# Fitting an antibody to a DUF4426 domain

The antibody covers a mixed surface of strands, short helices and loops, where exposed aromatic side chains lie among polar and charged ones. The target is a DUF4426 domain-containing protein from an unclassified Pseudoalteromonas. All structures and changes in binding described here come from computation, not measurement.

Target sequence: MVKFNHVILLFVTFFLFSSFTHASDQGGQFKTLGNWDVHYIAFPSTFLQPKIAKHYGIERSAYAGVINISVLDNRTKDTPAQKVKIIGVARNLIGHRINMEFKEIVEGDSVYYIAPIKYRNEETYRFELEISQGKNFKKLKFQQKFYVD

Starting antibody Fv: VH: QVQLVQSGAEVKKPGSSVKVSCKASGGTFSNRFIGWVRQAPGQGLEWVGSVFPGYRFKNYARKFQGRVTITADKSSNIAYMELTSLRFEDTAVYYCARAPPSESSEGYYPSLAYLDVWGQGTTVTVSS VL: QSALTQPPSASGSPGQSVTISCTGTYNFIRDSFDVSWYQQHAGKVPKLMIFEDNKRPSGVPDRFSGSKSGNTASLTVSGLQAEDEADYYCSSDSFLLQIAVFGGGTKLTVL

Predicted complex (target, then binder):
Amino acid sequence: MVKFNHVILLFVTFFLFSSFTHASDQGGQFKTLGNWDVHYIAFPSTFLQPKIAKHYGIERSAYAGVINISVLDNRTKDTPAQKVKIIGVARNLIGHRINMEFKEIVEGDSVYYIAPIKYRNEETYRFELEISQGKNFKKLKFQQKFYVD
Amino acid sequence: QVQLVQSGAEVKKPGSSVKVSCKASGGTFSNRFIGWVRQAPGQGLEWVGSVFPGYRFKNYARKFQGRVTITADKSSNIAYMELTSLRFEDTAVYYCARAPPSESSEGYYPSLAYLDVWGQGTTVTVSS
Amino acid sequence: QSALTQPPSASGSPGQSVTISCTGTYNFIRDSFDVSWYQQHAGKVPKLMIFEDNKRPSGVPDRFSGSKSGNTASLTVSGLQAEDEADYYCSSDSFLLQIAVFGGGTKLTVL
């Protein structure tokens, strides 16, 4: 049943954006921010093997997840990973703010930034992050809905 | 006994899209990853992406990010993979496969590349 | 150019043992990355032979065994039989590293 008076326009836009209809789903995404492709993914902390979680000081819990960010230089074909500084906040829909605490992980030529986040089932967080390297900086904004199960 | 049954073969033109379905029978695939793996003619296996329907979680191989969408409907036990802007090199057999969780003494954890049940494959041919 | 490197071929005579290696190029930093192995006969669907480095699914003969040391996993096929002639793939994954990958495959020939 169609519930909106803008059915024709919404129907057309729905088809044009069907590849991203699950904007609230967990999973990997990227945004091009100037000379950087910034990959970001959120996943439940219980997806990590217990040994890996313990090594990085991550608590495995049904109510906790991991934000993982990777910054790649997009000016060359091999897109080398970049060491950066990441700061910012996550805000849920009722206004609760969390300062994000990113830890750098270097694995060979790969560089990742991980931060824990606690959530309740179906809780949505809006992230506002600033990524900097020297005088170069970019803002990354995204939202993520989390599930407990 | 769980079986994964995929949609039939498709012939597509470059620049178009394809959507392959994968239906689980004899069980459900909520609470586990369903993965998509392709194999070009004479080539090896290549992971495309995975979905965990219970968490609505998706993870895509970097080379496909931006062109692939993987979804699942846990009520119907059907997973889908859509690949857009098709190229000649996308010609391959596309498999769906089930990824059960691994278990340790401290709990279980999922895997993307531990694939115990495979669909029959869907041949996608991209030609002019 | 896979993150997992396998030799392109291996061979042995019936009754012998053959070992196929799978070496991580940079993303296997710990022994805790699980490795799986798949057998694929020509024109057939891949079949899981080993999971969690060294475990066999029900119905896989015990002459197939897996092991891992450092960043190298191994599949050993003992008592080679003609039907073991197939392509063999290793696989592994990490959410932290955002990868899931197959090795390039090894064609096993029974002489």

Binder residues are marked HC (heavy chain) or LC (light chain), and unmarked residues belong to the target. Numbering runs sequentially along each chain. Each trial modifies the baseline, the best design so far.

## Trial 1

Q: HC Phe57 lies against Gln26, Gly27, Ile41, Phe43 and Phe47, HC Lys58 pairs with Asp25, and LC Leu96 touches Tyr56 and Ile105. How would a binder with HC Phe57→Thr, HC Lys58→His and LC Leu96→Tyr fare?

A: Likely far worse than the baseline. HC Thr57 only grazes the target, HC His58 loses the salt bridge, and LC Tyr96 meets Ile105, Glu107 and Tyr112 as the binder shifts. Removing the aromatic ring from a hydrophobic patch is a plausible cost.

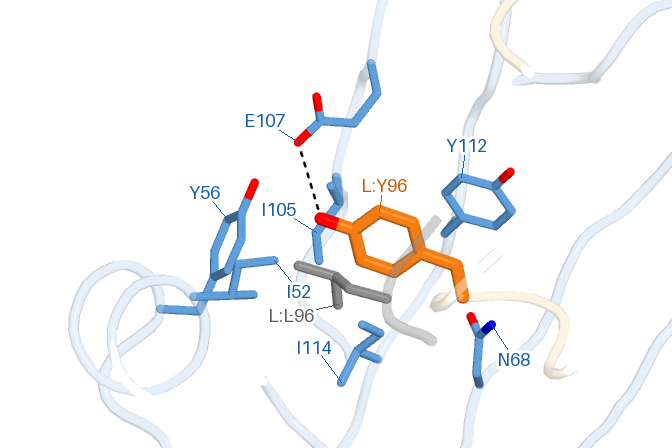
LC Leu96→Tyr near Tyr56, Ile105 and Tyr112, with the old side chain gray, the new one orange and target residues blue. Only one of the repeated predictions is pictured each time, with dashes for its possible hydrogen bonds; a bond that most other predictions lack is treated as absent in the text.

## Trial 2

Q: HC Lys58 forms a salt bridge with Asp25 and backbone hydrogen bonds with Gln26 and Gly28, while HC Pro101 has no steady contact. Are HC Lys58→Thr and HC Pro101→Tyr harmful or helpful?

A: Helpful, the prediction says, and both enter the baseline. HC Thr58 bonds backbone to backbone with Gly27, while HC Tyr101 makes no lasting contact. Elsewhere, HC Tyr109 gains a hydrogen bond to Gln49 and LC Arg30 a salt bridge with Glu107, so the benefit may be indirect.

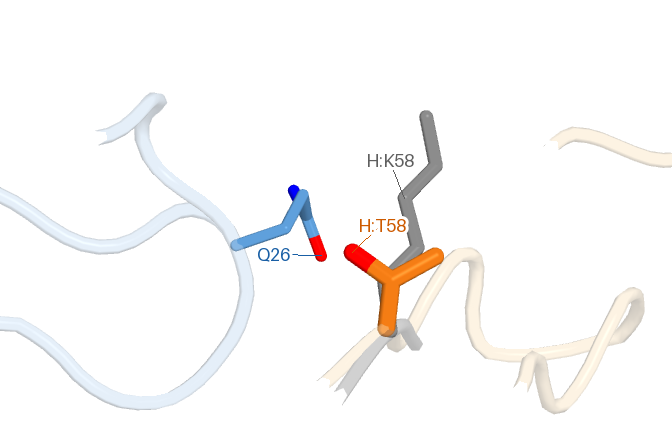
HC Lys58→Thr beside Gln26, with the old binder laid onto the new pose.

## Trial 3

Q: HC Asn59 hydrogen-bonds to the Gly28 backbone, LC Asp31 brushes Lys51, and LC Phe95 rests on Ile52. Is binding preserved with HC Asn59→Phe, LC Asp31→Phe and LC Phe95→Leu?

A: No, predicted binding falls sharply. The binder moves, HC Phe59 meets Ile41, LC Leu95 meets Phe43 and Phe47, and LC Phe31 finds no partner. The new hydrophobic contacts may not repay the lost hydrogen bond and the acid near Lys51.

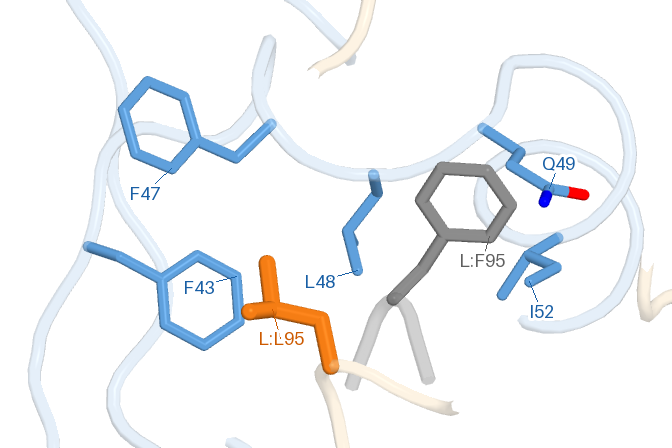
LC Phe95→Leu among Phe43, Phe47 and Ile52.

## Trial 4

Q: HC Tyr55 contacts Pro44, Phe47 and Asp149, HC Arg56 lies on Tyr147, and LC Phe95 touches Ile52. Will the target be bound less tightly after HC Tyr55→Phe, HC Arg56→Ile and LC Phe95→Leu?

A: Yes, much less tightly in the model. HC Phe55 still covers Pro44 and Phe47, but HC Ile56 leaves Tyr147 and LC Leu95 has no steady contact. The shorter side chains probably lack the necessary reach.

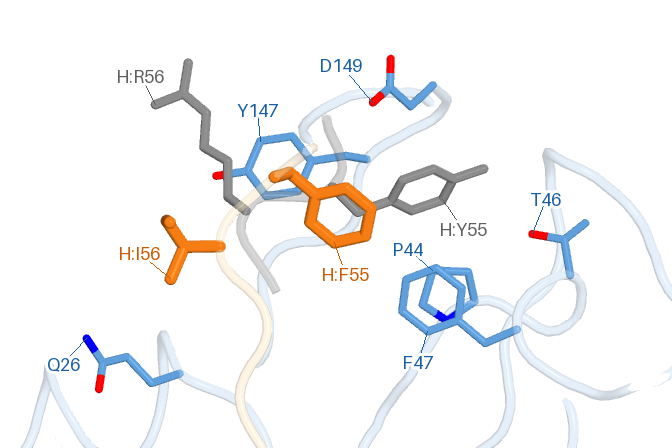
HC Tyr55→Phe and HC Arg56→Ile near Pro44, Phe47 and Tyr147.

## Trial 5

Q: HC Phe33 touches Phe47, HC Glu106 touches Pro50, and LC Arg30 pairs with Glu107. Is binding impaired by HC Phe33→Asp, HC Glu106→Arg and LC Arg30→Lys?

A: Yes, it is predicted to be impaired. The pose changes, and none of the new residues holds a contact. Aspartate is a poor partner for a phenyl ring, and lysine, though still positive, may not reproduce arginine's pairing geometry.

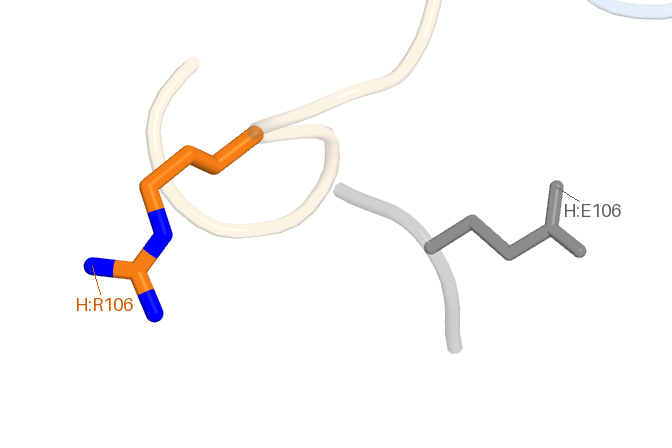
HC Glu106→Arg, with the old binder laid onto the new pose and no target residue close enough to draw.

## Trial 6

Q: HC Tyr55 spans Pro44, Phe47 and Asp149, and LC Leu97 leans on Tyr112. What do HC Tyr55→Val and LC Leu97→Gly do to binding?

A: They weaken it, as modelled. HC Val55 keeps Pro44 but misses Phe47, and LC Gly97 releases Tyr112. The binder shifts and loses its Glu107 salt bridge. Both replacements remove bulk beside target rings, which probably loosens the fit.

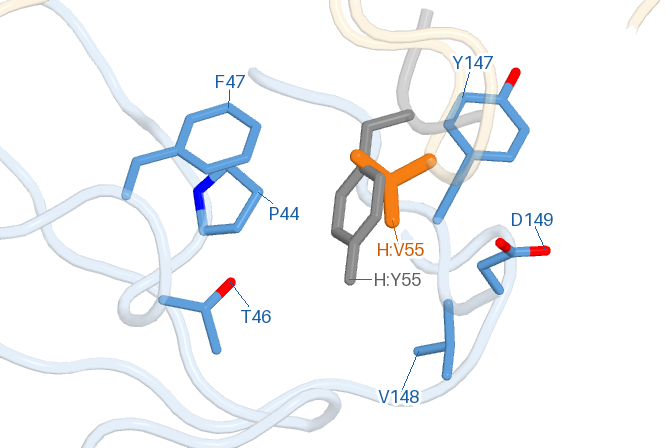
HC Tyr55→Val near Pro44, Phe47 and Asp149.

## Trial 7

Q: HC Phe33 sits on Phe47, HC Gly54 skims Tyr147 and Asp149, and LC Leu96 touches Tyr112 and bonds through its backbone to Asn68. How would HC Phe33→Ser, HC Gly54→Ser and LC Leu96→Tyr fare?

A: Probably much worse than the baseline. HC Ser33 loses Phe47, and HC Ser54 adds little. LC Tyr96 keeps the Asn68 bond and spreads over Tyr56, Ile105, Glu107, Tyr112 and Ile114, so broader contact alone does not ensure a better design. As in trial 5, losing HC Phe33 may matter.

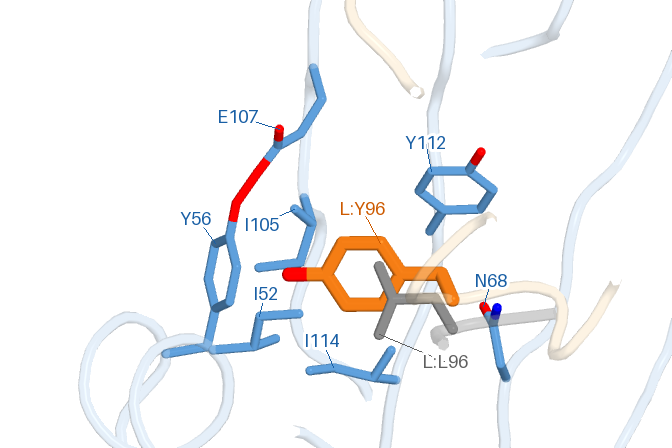
LC Leu96→Tyr among Tyr56, Asn68, Tyr112 and Ile114.

## Trial 8

Q: HC Tyr55 covers Pro44, Phe47 and Asp149, and HC Arg56 contacts Tyr147. Are HC Tyr55→Phe and HC Arg56→Gly harmful or helpful?

A: Harmful, by the computed result. HC Phe55 retains those contacts and adds Tyr147, while HC Gly56 merely grazes Gln26. As in trial 4, suspicion falls on the missing arginine, although both trials also remove the tyrosine hydroxyl.

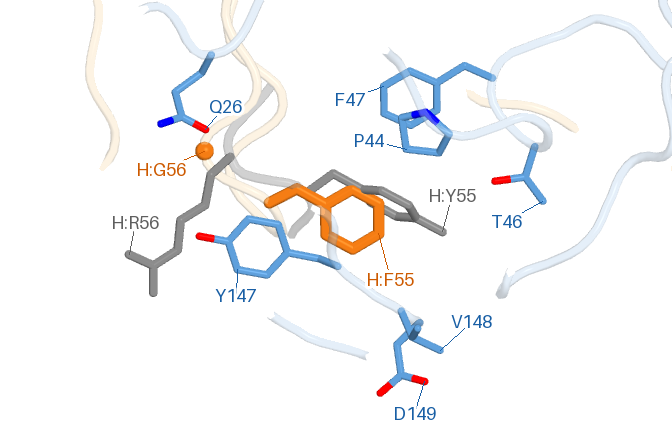
HC Tyr55→Phe and HC Arg56→Gly near Gln26, Phe47 and Tyr147.

## Trial 9

Q: HC Arg32 has no steady contact, HC Tyr108 bonds through its backbone to Arg60, and LC Ser32 skims Gln49, Lys51 and Ile52. Is binding preserved with HC Arg32→Tyr, HC Tyr108→Pro and LC Ser32→Gly?

A: Preserved and improved in the prediction, so all three join the baseline. Their own contacts hardly change, but the binder resettles: HC Ser104 reaches Pro50, HC Gln65 reaches Phe30, and the HC Glu106 backbone bonds to Arg60. Proline may steady the CDR-H3 loop, though its contribution is not isolated.

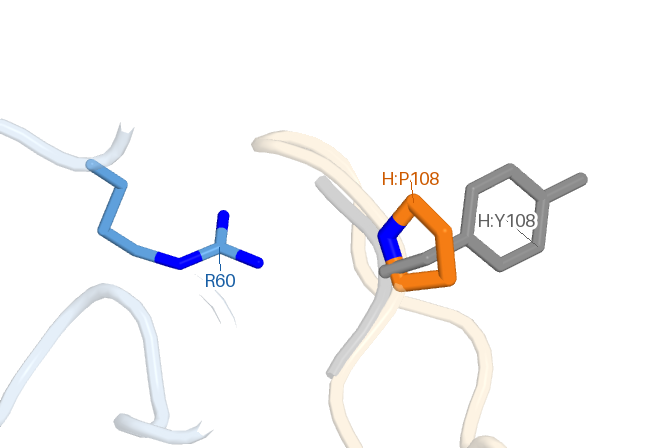
HC Tyr108→Pro beside Arg60.

## Trial 10

Q: HC Phe52 touches Phe47, HC Thr58 touches Ser24, and HC Gly107 lightly meets Pro50 and Arg60. Will the target be bound less tightly after HC Phe52→Tyr, HC Thr58→Pro and HC Gly107→Glu?

A: Yes, far less tightly according to the model. HC Tyr52 keeps Phe47, and HC Glu107 gains a salt bridge with Arg60. However, the pose shifts, and HC Phe57 loses Ile41 and Phe47. The neighbouring proline, now barely in contact, may distort CDR-H2.

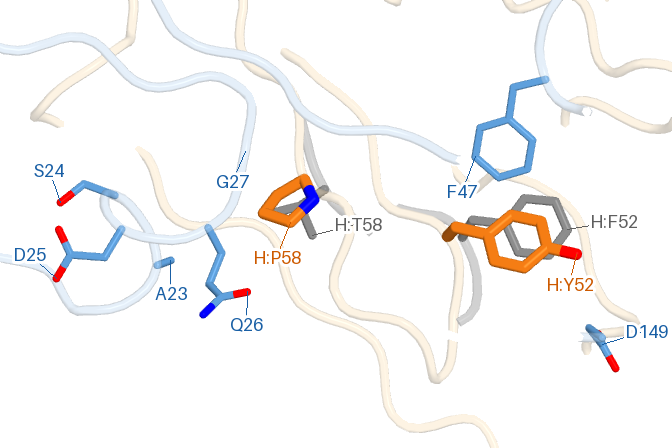
HC Thr58→Pro and HC Phe52→Tyr near Ser24, Gly27 and Phe47.

## Trial 11

Q: HC Thr58 rests against Ser24, and HC Tyr101 just reaches Phe47. Is binding impaired by HC Thr58→Pro and HC Tyr101→Trp?

A: Yes, weaker binding is expected. HC Trp101 settles on Phe47 and the HC Pro58 backbone bonds to Gln29, while the binder moves and HC Ser104 leaves Pro50. With mostly gains on show, the contacts do not explain the decline.

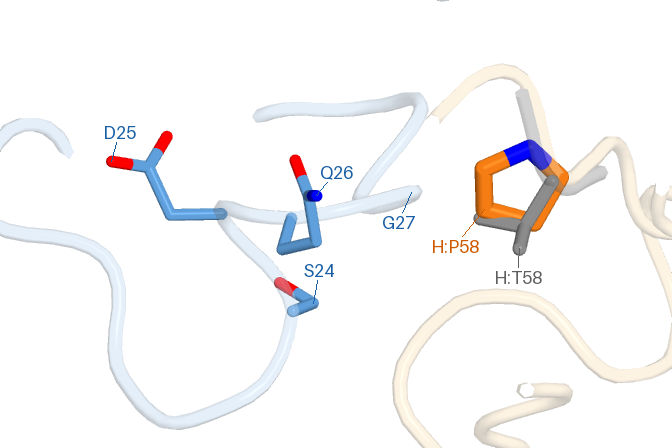
HC Thr58→Pro beside the stretch from Ser24 to Gly27.

## Trial 12

Q: HC Pro110 lies on Phe47, and LC Leu96 nestles among Tyr56, Tyr112 and Ile114 while bonding to Asn68. What do HC Pro110→Glu and LC Leu96→Gly do to binding?

A: They greatly reduce predicted binding. In a shifted pose, HC Glu110 keeps Phe47 and adds a backbone bond with Thr46, but LC Gly96 loses all its former partners. An emptied hydrophobic pocket and a charge against Phe47 could both contribute.

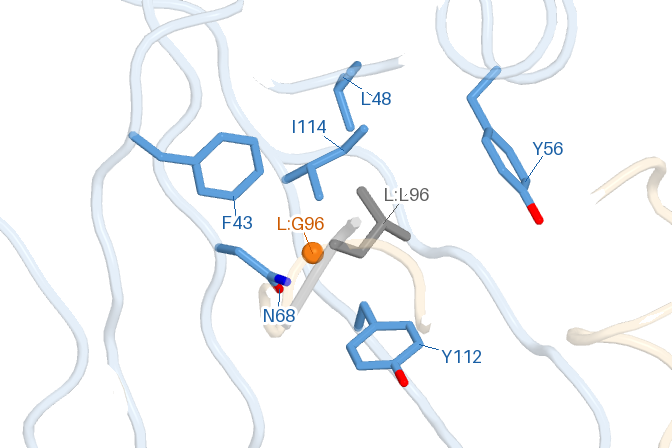
LC Leu96→Gly near Tyr56, Asn68, Tyr112 and Ile114.

## Trial 13

Q: LC Arg30 bonds to Tyr56 and Glu107, LC Gly32 skirts Gln49, Lys51 and Ile52, and LC Leu96 contacts Tyr56, Tyr112 and Ile114. How would LC Arg30→His, LC Gly32→Asp and LC Leu96→Lys fare?

A: Likely far below the baseline. LC His30 loses both bonds, LC Asp32 stays peripheral, and LC Lys96 keeps only Asn68 and Tyr112. The binder shifts, and LC Asp31 loses its salt bridge with Lys51. Histidine is probably too short, and lysine too polar for the pocket.

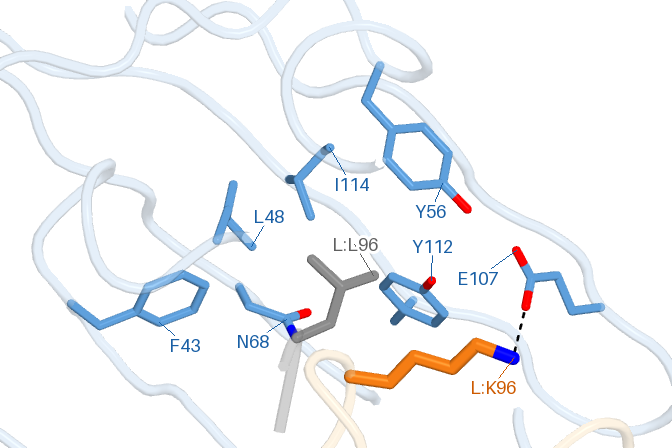
LC Leu96→Lys near Tyr56, Glu107, Tyr112 and Ile114.

## Trial 14

Q: HC Phe57 contacts Gly27, Ile41, Phe43 and Phe47, and LC Leu97 contacts Tyr112. Are HC Phe57→Leu and LC Leu97→Phe harmful or helpful?

A: Harmful, the model suggests. LC Phe97 keeps Tyr112, but HC Leu57 loses Gly27 and Ile41, and neighbouring HC Arg56 leaves Tyr147. Leucine is hydrophobic, yet seems unable to cover as much as the flat ring.

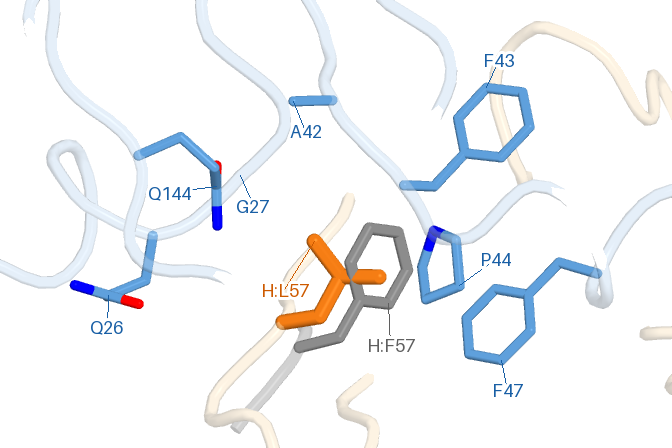
HC Phe57→Leu near Gly27, Phe43 and Phe47.

## Trial 15

Q: HC Phe57 spans Gly27, Ile41, Phe43 and Phe47, HC Ser104 touches Pro50, and HC Pro110 touches Phe47. Is binding preserved with HC Phe57→Met, HC Ser104→Met and HC Pro110→Phe?

A: No, the computed loss is large. The pose changes, HC Met104 loses Pro50, and HC Phe110 stays on Phe47. HC Met57 reaches Pro44 but, like leucine, gives up Gly27 and Ile41, again suggesting that the ring's shape matters.

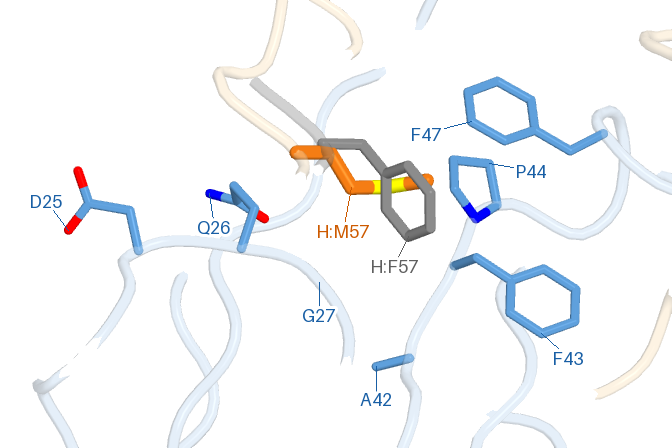
HC Phe57→Met near Phe43, Pro44 and Phe47.

## What the target wants

The best design comes from trial 9 and carries HC Arg32→Tyr, HC Lys58→Thr, HC Pro101→Tyr, HC Tyr108→Pro and LC Ser32→Gly. It is predicted to bind far better than the start, with a confidently modelled interface.

Final sequence: VH: QVQLVQSGAEVKKPGSSVKVSCKASGGTFSNYFIGWVRQAPGQGLEWVGSVFPGYRFTNYARKFQGRVTITADKSSNIAYMELTSLRFEDTAVYYCARAPYSESSEGPYPSLAYLDVWGQGTTVTVSS VL: QSALTQPPSASGSPGQSVTISCTGTYNFIRDGFDVSWYQQHAGKVPKLMIFEDNKRPSGVPDRFSGSKSGNTASLTVSGLQAEDEADYYCSSDSFLLQIAVFGGGTKLTVL

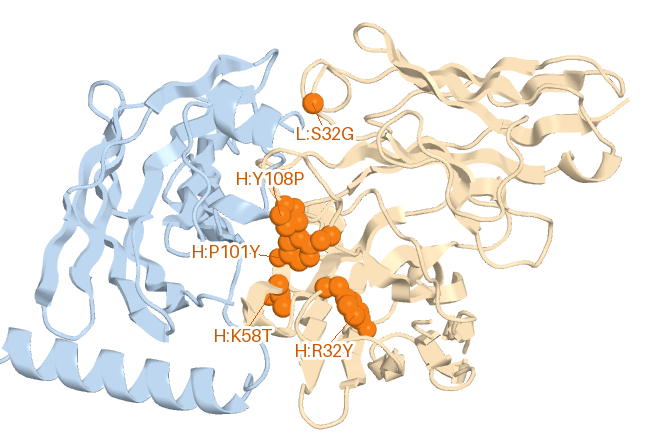
The final complex, with the target pale blue, the binder pale orange and side chains that differ from the start as orange spheres.

Because replacements always come in groups, preferences at single positions are inferences. The predictions favor surrounding Phe47 with rings: HC Phe33, HC Phe52, HC Tyr55, HC Phe57 and HC Pro110. They also favor hydrophobic packing from LC Phe95 against Ile52, LC Leu96 among Tyr56, Tyr112 and Ile114, and LC Leu97 against Tyr112.

Around this core, they favor long arginines, with HC Arg56 on Tyr147 and LC Arg30 paired with Glu107, and an acid at LC Asp31 facing Lys51. Both improvements leave the core residues intact and alter the surrounding loops.

The predictions argue against shrinking the core side chains, putting charges in their place, or using proline at HC position 58. They also warn against accepting a new salt bridge at the expense of packing on Phe47.